# Mutating a minibinder against a HIT family protein

The target was a HIT family protein from Chitinibacteraceae, and the starting design was a 79-residue minibinder.

Target sequence: MNSDCVLCSDSGGEILWQDDFCRVVLVDEPGYPGFCRVILKQHTAEFSDLNAQDRQRLMQLVFAVESAIRSTLQPDKVNLASLGNMVPHLHWHLIPRFKEDRHFPAPIWAEAARPEVESKVSAKQLLALRIALQAI

Starting design: GLSFEVDGFTFMDPRENDDGTKTLFGYRVIDLKGPDDFAPVEASRTFPASASDAEVEAAVEEILAELKAQRDALLAAHQ

Predicted complex (target, then binder):
């Protein structure tokens, strides 16, 4: 644990699922409903610092979360990214993307391509996502 | 982490629990009378990892029956 790391001291979002290894959180990012993170509980900076079993365990969870996003929200794409330049604590972003979203086809951290519009994701779909993620 | 559908209900692939048992979970979000008026139905069964294919299939049928009963009760209460 690193007391200077925000992902060691804070959940990083609304926890929808967790075990002793990882947590899955829903991120409140305006314009990007269903944005999830899979966050390693141990403070580890790089994916290659994990052993083979733990790499597989982490990626199986990432695939389960992506599958839940696809089945409930039917996005045009899901972006998967493990960055960590700001917070060097291993976490994966899973971002549902729609062709009409503010940044499509650019990453959400790039300059916006258009003004924010009404989300295509309904409250019913978000409930379904929460249910699916709690069951993984 | 894959899912499958039976009669419009979503089933998650069985989750392995810490004690070695597995849980099969099914659900659906049911539309009610108006827009933005909806509620979930949910059911699950937990069984040992040694459960046969026939036992797992029976669990699917039991969960499905429970989900349908919950849906029917929910819709009747909101008629």

The binder laid its β-sheet against the target's C-terminal helix. On binder strand 3, Phe25, Tyr27 and Val29 covered the stretch from target Lys124 to Ala135, while Asp31 formed a salt bridge with that lysine. Binder Phe38 and Pro40 lay alongside on strand 4, and binder Met12 and Arg15 reached target Ala132 and Ile136, respectively. All structures and binding effects here were computed, and would need experiments to confirm them.

## 1. p.Leu2Tyr

Binder Leu2, in the N-terminal loop, only grazed target Ser67. With tyrosine there, predicted binding was essentially unchanged, and the starting design remained the incumbent. The ring rested against target Phe63 and Ser67, but this extra packing apparently added little in this background.

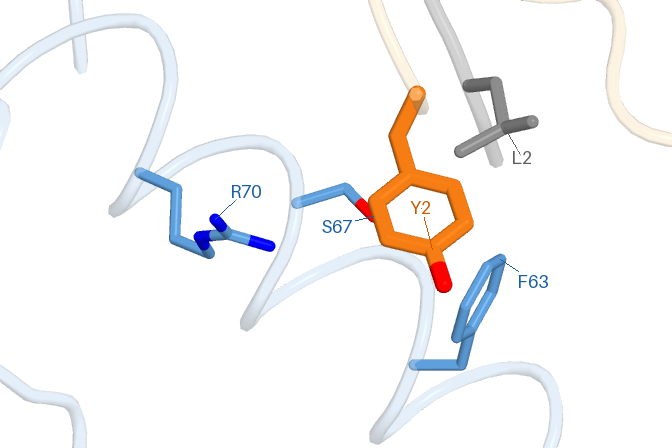
The p.Leu2Tyr site, with the old side chain in gray, the new one in orange, and target Phe63, Ser67 and Arg70 in blue. These views use one predicted model apiece and draw its polar contacts as dashes; some don't hold up in repeat predictions, and the text doesn't count them.

## 2. p.Leu2Asp + p.Val29Glu

This candidate placed acids at binder Leu2, near target Ser67, and at Val29, which sat against target Lys124, Leu127 and Ala128. Predicted binding was sharply reduced, and no reliable pose emerged. Burying a charge against the helix was a plausible cause, although the two mutations were not separated.

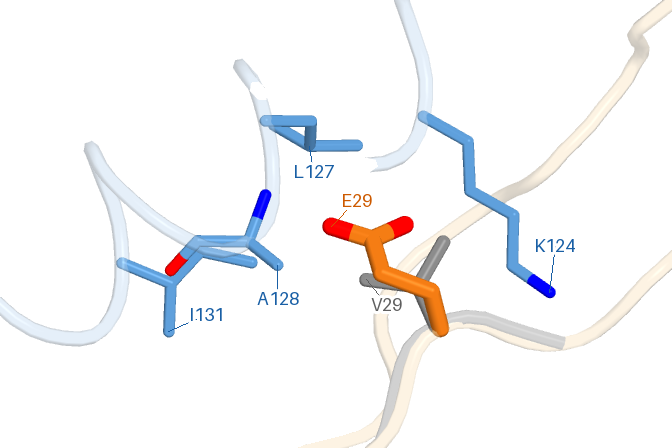
The p.Val29Glu site, with the variant laid onto the earlier design's pose beside target Lys124, Leu127, Ala128 and Ile131.

## 3. p.Phe38Gln

On strand 4, binder Phe38 covered target Ala123, Lys124 and Leu127. Glutamine greatly reduced predicted binding and left the binder's placement uncertain. A flexible polar amide probably could not replace a broad ring over these nonpolar groups, which include the lysine's hydrocarbon stem.

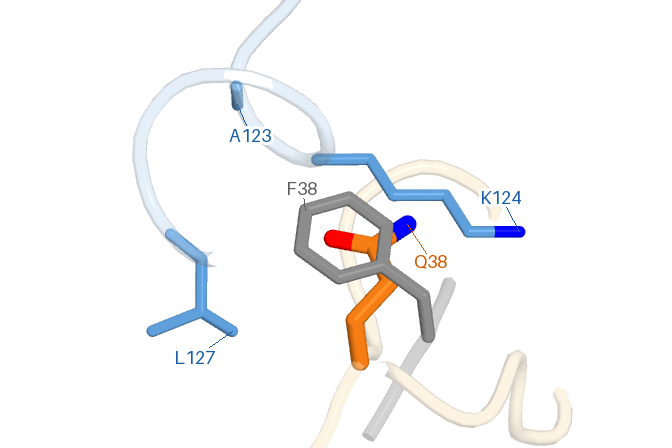
The p.Phe38Gln mutation beside target Ala123, Lys124 and Leu127.

## 4. p.Glu42Arg

Binder Glu42, further along strand 4, made marginal contact with target Ile131. The charge reversal improved predicted binding, and this candidate became the incumbent. Arg42 only brushed target Ile131 and Gln134, so direct contacts did not explain the gain; a longer-range electrostatic effect was possible.

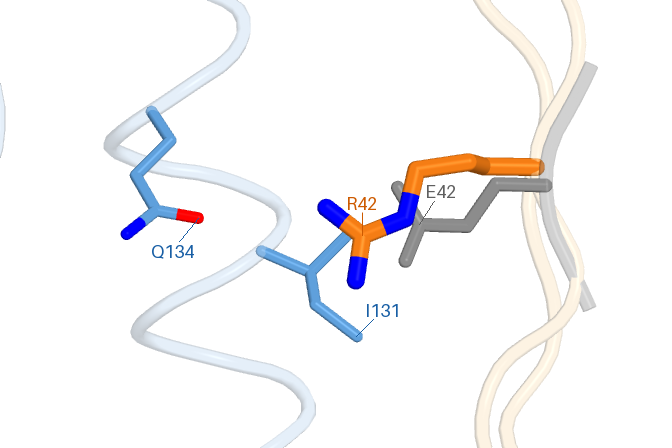
The p.Glu42Arg mutation with target Ile131 and Gln134.

## 5. p.Tyr27Ser

Binder Tyr27 lay in the middle of the interface, against target Ala128, Ile131 and Ala132. Predicted binding was much reduced with serine, and the complex could not be modelled with confidence. Small alanines leave room on a helix surface for a large partner, and serine likely left that space empty.

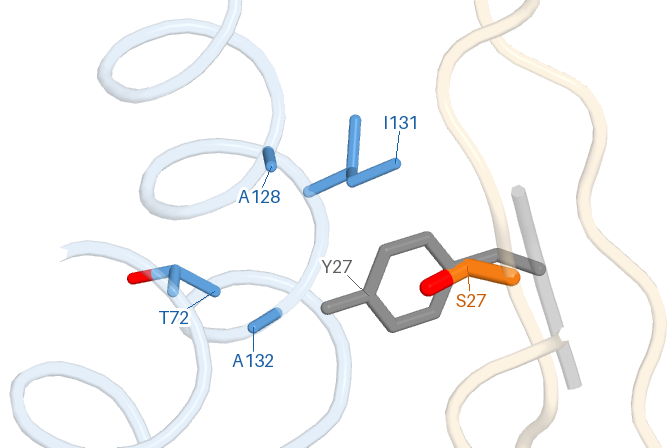
A view of p.Tyr27Ser with target Thr72, Ala128, Ile131 and Ala132.

## 6. p.Met12Glu + p.Arg15Asp

Binder Met12, on strand 2, touched target Ala132, while Arg15 in the following loop touched target Ile136. Making both acidic strongly reduced predicted binding. No dependable pose was found. Carboxylates are costly to strip of water near nonpolar surfaces, which may have mattered at either position.

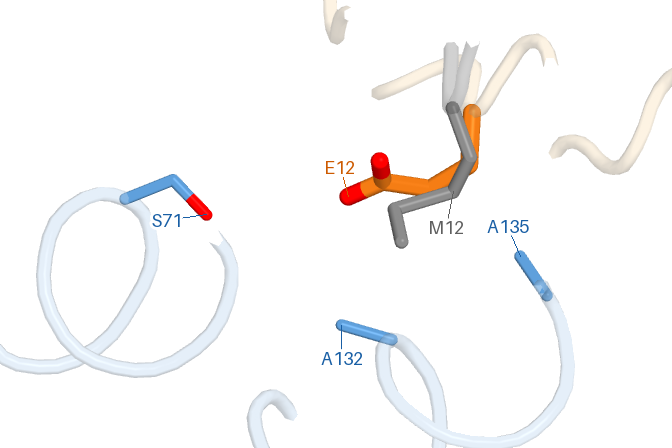
A view of p.Met12Glu with target Ser71, Ala132 and Ala135.

## 7. p.Leu2Tyr + p.Tyr27Phe

In the incumbent, binder Leu2 rested on target Ser67, and binder Tyr27 on target Ala128, Ile131 and Ala132. Together the mutations improved predicted binding, and both were carried forward.

Phe27 kept the same partners, while Tyr2 met target Ser67 and Arg70. Binder Ser3 gained a hydrogen bond to target Ser71, and binder Met12 left target Ala132. Removing a hydroxyl may have suited the nonpolar patch, but p.Tyr27Phe was not tested alone, and the earlier test of p.Leu2Tyr had a different background.

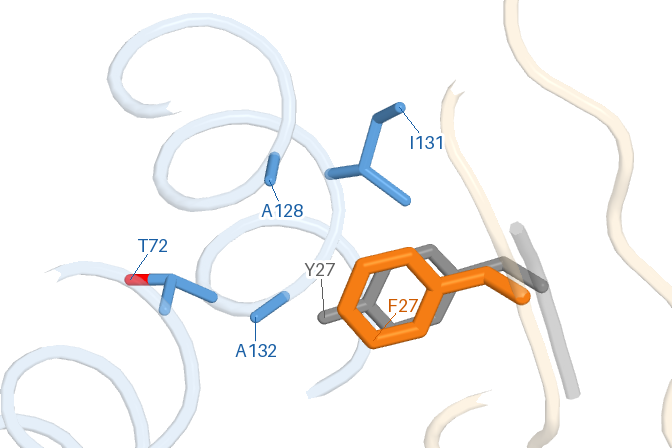
The p.Tyr27Phe mutation among target Thr72, Ala128, Ile131 and Ala132.

## 8. p.Phe25Ile

Binder Phe25 bridged target Ile131 and Ala135, one helical turn apart. Isoleucine reduced predicted binding. It retained only the Ala135 contact, suggesting that a shorter, branched side chain could not span both turns.

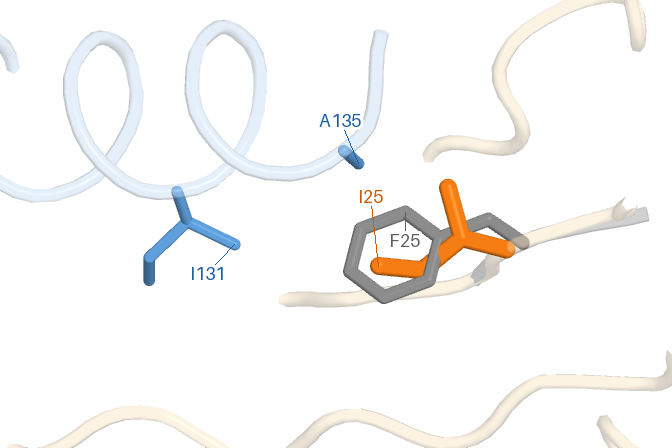
The p.Phe25Ile mutation beside target Ile131 and Ala135.

## 9. p.Tyr2Ala + p.Phe27Leu

Two binder rings were replaced: Tyr2, which contacted target Ser67 and Arg70, and Phe27, which contacted target Ala128, Ile131 and Ala132. Predicted binding was greatly reduced.

Ala2 scarcely reached target Ser67, whereas Leu27 kept the ring's partners and binder Met12 gained target Ser67 and Ala68. Lost aromatic surface at either site could have been responsible, since touching the same residues need not mean fitting them equally well.

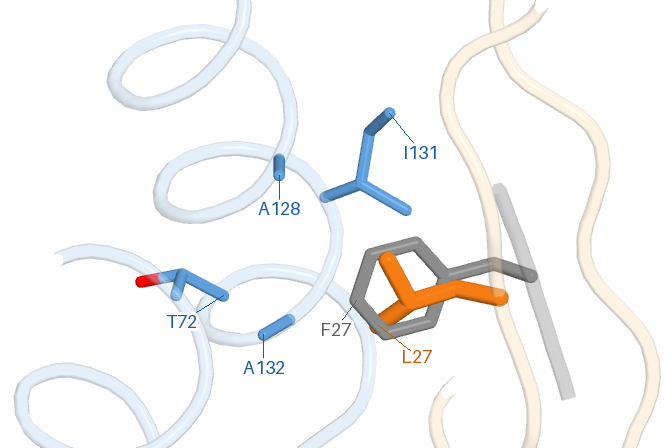
The p.Phe27Leu site with target Thr72, Ala128, Ile131 and Ala132.

## 10. p.Phe27Val

Here binder Phe27, over target Ala128, Ile131 and Ala132, was changed alone. Valine severely reduced predicted binding, leaving no trustworthy bound arrangement. Taken with the serine result, this suggested that the position needed size and reach as well as hydrophobicity.

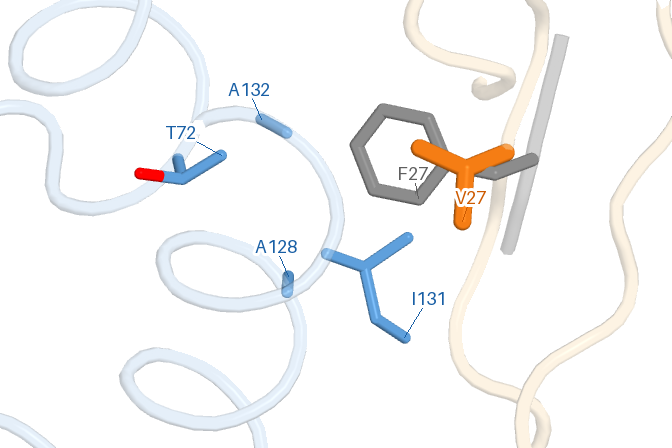
A close-up of p.Phe27Val with target Thr72, Ala128, Ile131 and Ala132.

## 11. p.Phe38Trp

A larger ring replaced binder Phe38, which lay on target Ala123, Lys124 and Leu127. Predicted binding was about the same, so the incumbent stayed.

Trp38 kept target Ala123 and Lys124 but lost Leu127. Binder Asp31 stopped packing against target Lys124, and binder Met12 gained target Ser67. Given the glutamine result, this site seemed to need a nonpolar ring while tolerating some variation in size.

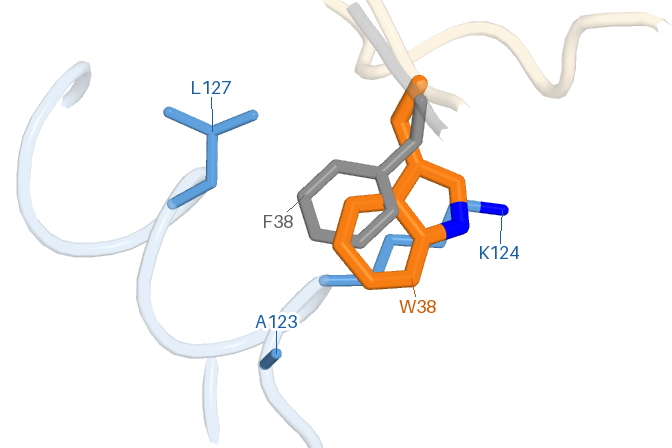
A close-up of p.Phe38Trp with target Ala123, Lys124 and Leu127.

## 12. p.Lys33Asp

Binder Lys33 sat in the loop between strands 3 and 4, without lasting contact with the target. Predicted binding improved with aspartate, giving a new incumbent.

Asp33 had no persistent target partner either, although binder Met12 gained target Ser67. The contacts offered no clear explanation. A negative charge may have complemented target Lys124 at a distance, or favored a useful loop shape.

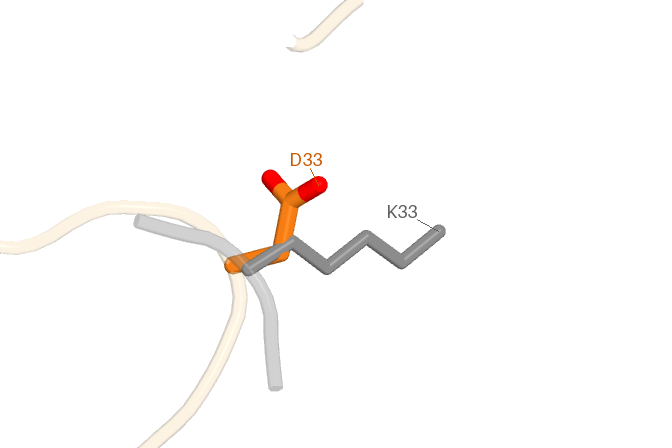
The p.Lys33Asp site, with no target residue close enough to be drawn.

## 13. p.Asp18Tyr + p.Phe25Val

Binder loop residue Asp18 lightly touched target Arg57, and binder Phe25 spanned target Ile131 and Ala135. This pair reduced predicted binding by a wide margin.

Tyr18 settled against target Arg57 and binder Met12 gained target Ala68, but Val25 reached only target Ala135. Losing Ile131 echoed p.Phe25Ile, though removing an acid near the arginine could also have contributed.

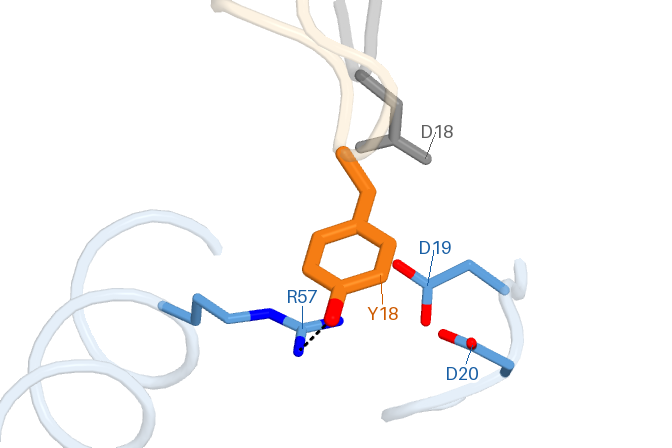
The p.Asp18Tyr mutation with target Asp19, Asp20 and Arg57.

## 14. p.Tyr2Leu

Binder Tyr2 now lay across target Ser67, Arg70 and Ser71. Restoring leucine reduced predicted binding. Leu2 kept Ser67 and Arg70 but missed Ser71, so the ring's longer reach probably helped here. Because tyrosine had made no clear difference in the starting design, its value appeared to depend on the other mutations.

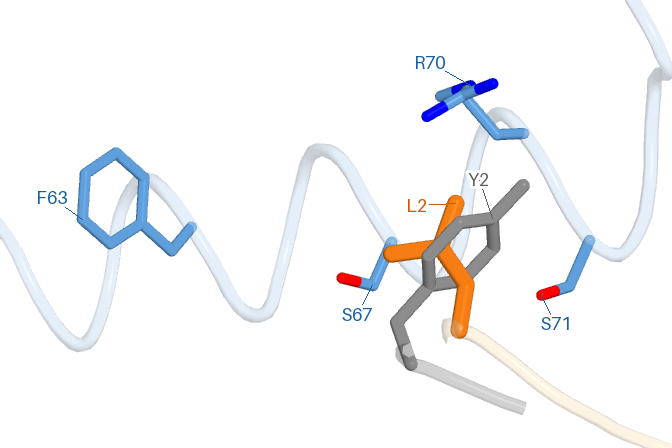
The p.Tyr2Leu mutation beside target Phe63, Ser67, Arg70 and Ser71.

## 15. p.Arg15Leu

From its loop, binder Arg15 skimmed target Trp17, Leu61, Ala64 and Ile136. Predicted binding was reduced with leucine, which leaned on target Gln60 instead.

Binder Met12 shifted from target Ser67 and Ser71 to Ala68 and Ala132, and binder Tyr2 also lost target Ser71. Despite its light contacts, arginine may have helped position this side of the binder.

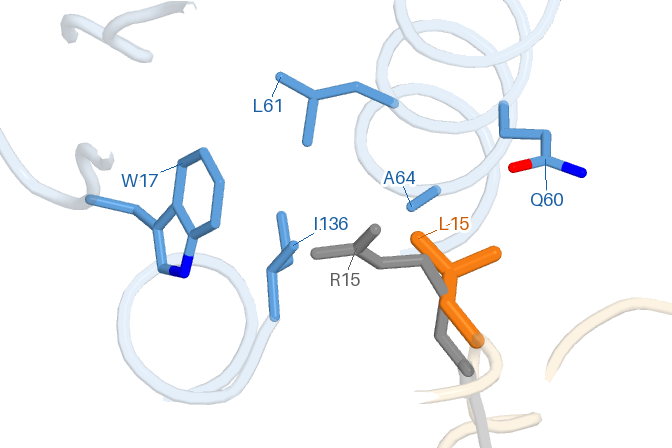
A view of p.Arg15Leu with target Trp17, Gln60, Leu61, Ala64 and Ile136.

## 16. p.Asp31Pro

Binder Asp31, on strand 3, formed the salt bridge to target Lys124. Proline reduced predicted binding and made only glancing contact with the lysine. The lost charge pair was the likely cost, and proline's missing backbone NH may also have disturbed the strand.

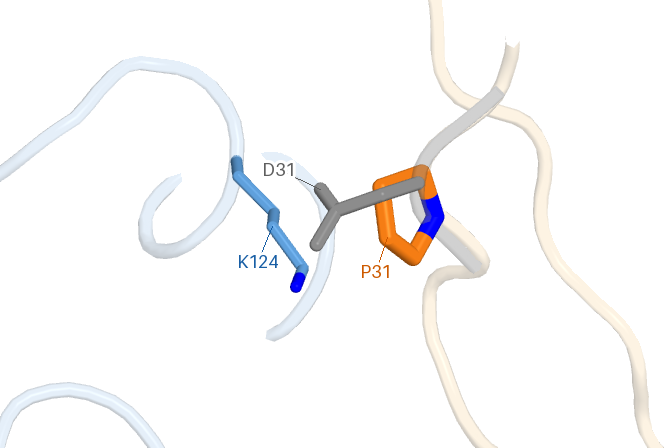
The p.Asp31Pro mutation beside target Lys124.

## 17. p.Arg42Glu

Binder Arg42 by now rested against target Ile131. With glutamate restored, predicted binding was reduced, and the incumbent was kept.

Glu42 hardly reached Ile131. Binder Tyr2 lost target Arg70 and Ser71, while binder Met12 traded target Ser67 for Ala132. This agreed with candidate 4: arginine's charge or longer stem may have helped seat the sheet.

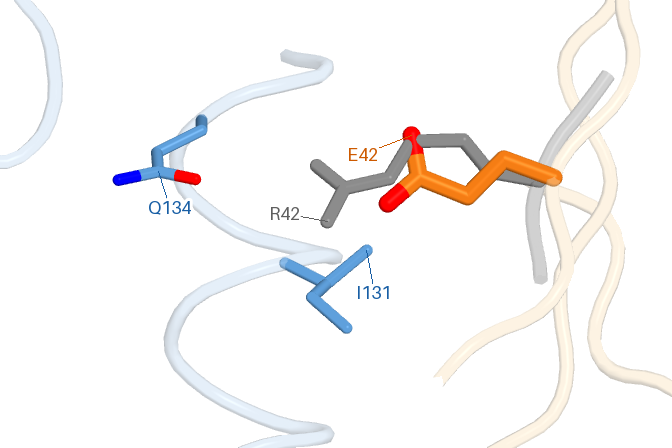
A close-up of p.Arg42Glu with target Ile131 and Gln134.

## The final design

The best design was candidate 12, carrying p.Leu2Tyr + p.Tyr27Phe + p.Lys33Asp + p.Glu42Arg. Its predicted binding was greatly improved over the start, and its interface was modelled with confidence.

Final sequence: GYSFEVDGFTFMDPRENDDGTKTLFGFRVIDLDGPDDFAPVRASRTFPASASDAEVEAAVEEILAELKAQRDALLAAHQ

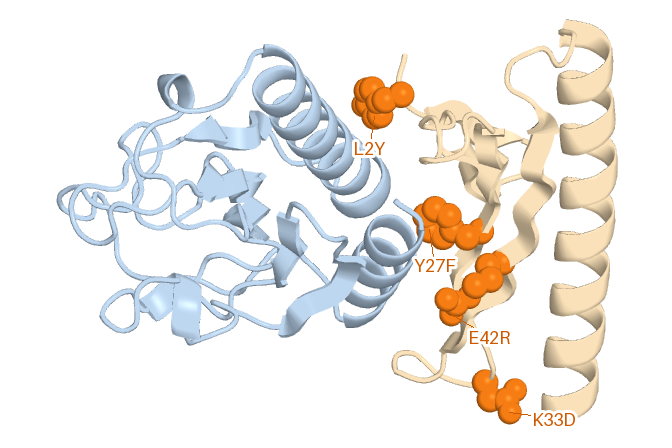
The whole final complex, with the target in pale blue, the binder in pale orange, and side chains that differ from the start as orange spheres.

## What this target wants from a binder

The predictions favored a sheet presenting aromatic rings to the target's C-terminal helix. Binder Phe27 occupied the center, against target Thr72, Ala128, Ile131 and Ala132. Binder Phe25 spanned target Ile131 and Ala135, and either phenylalanine or tryptophan at binder position 38 covered target Ala123 and Lys124. Binder Val29 and Pro40 completed this nonpolar face.

Around it, the predictions favored binder Asp31 paired with target Lys124, arginines at binder positions 15 and 42, and aspartate at 33, although that residue had no steady partner. On the neighboring target helix, binder Tyr2 covered Ser67, Arg70 and Ser71, accompanied by packing from binder Met12 and a hydrogen bond from binder Ser3. Tyrosine's advantage appeared only alongside other mutations.

The predictions argued against replacing the rings at binder positions 25, 27 and 38 with smaller aliphatic or polar side chains, and against proline at 31. They also disfavored acids at positions 2 and 29, or at 12 and 15, though these were tested only in pairs.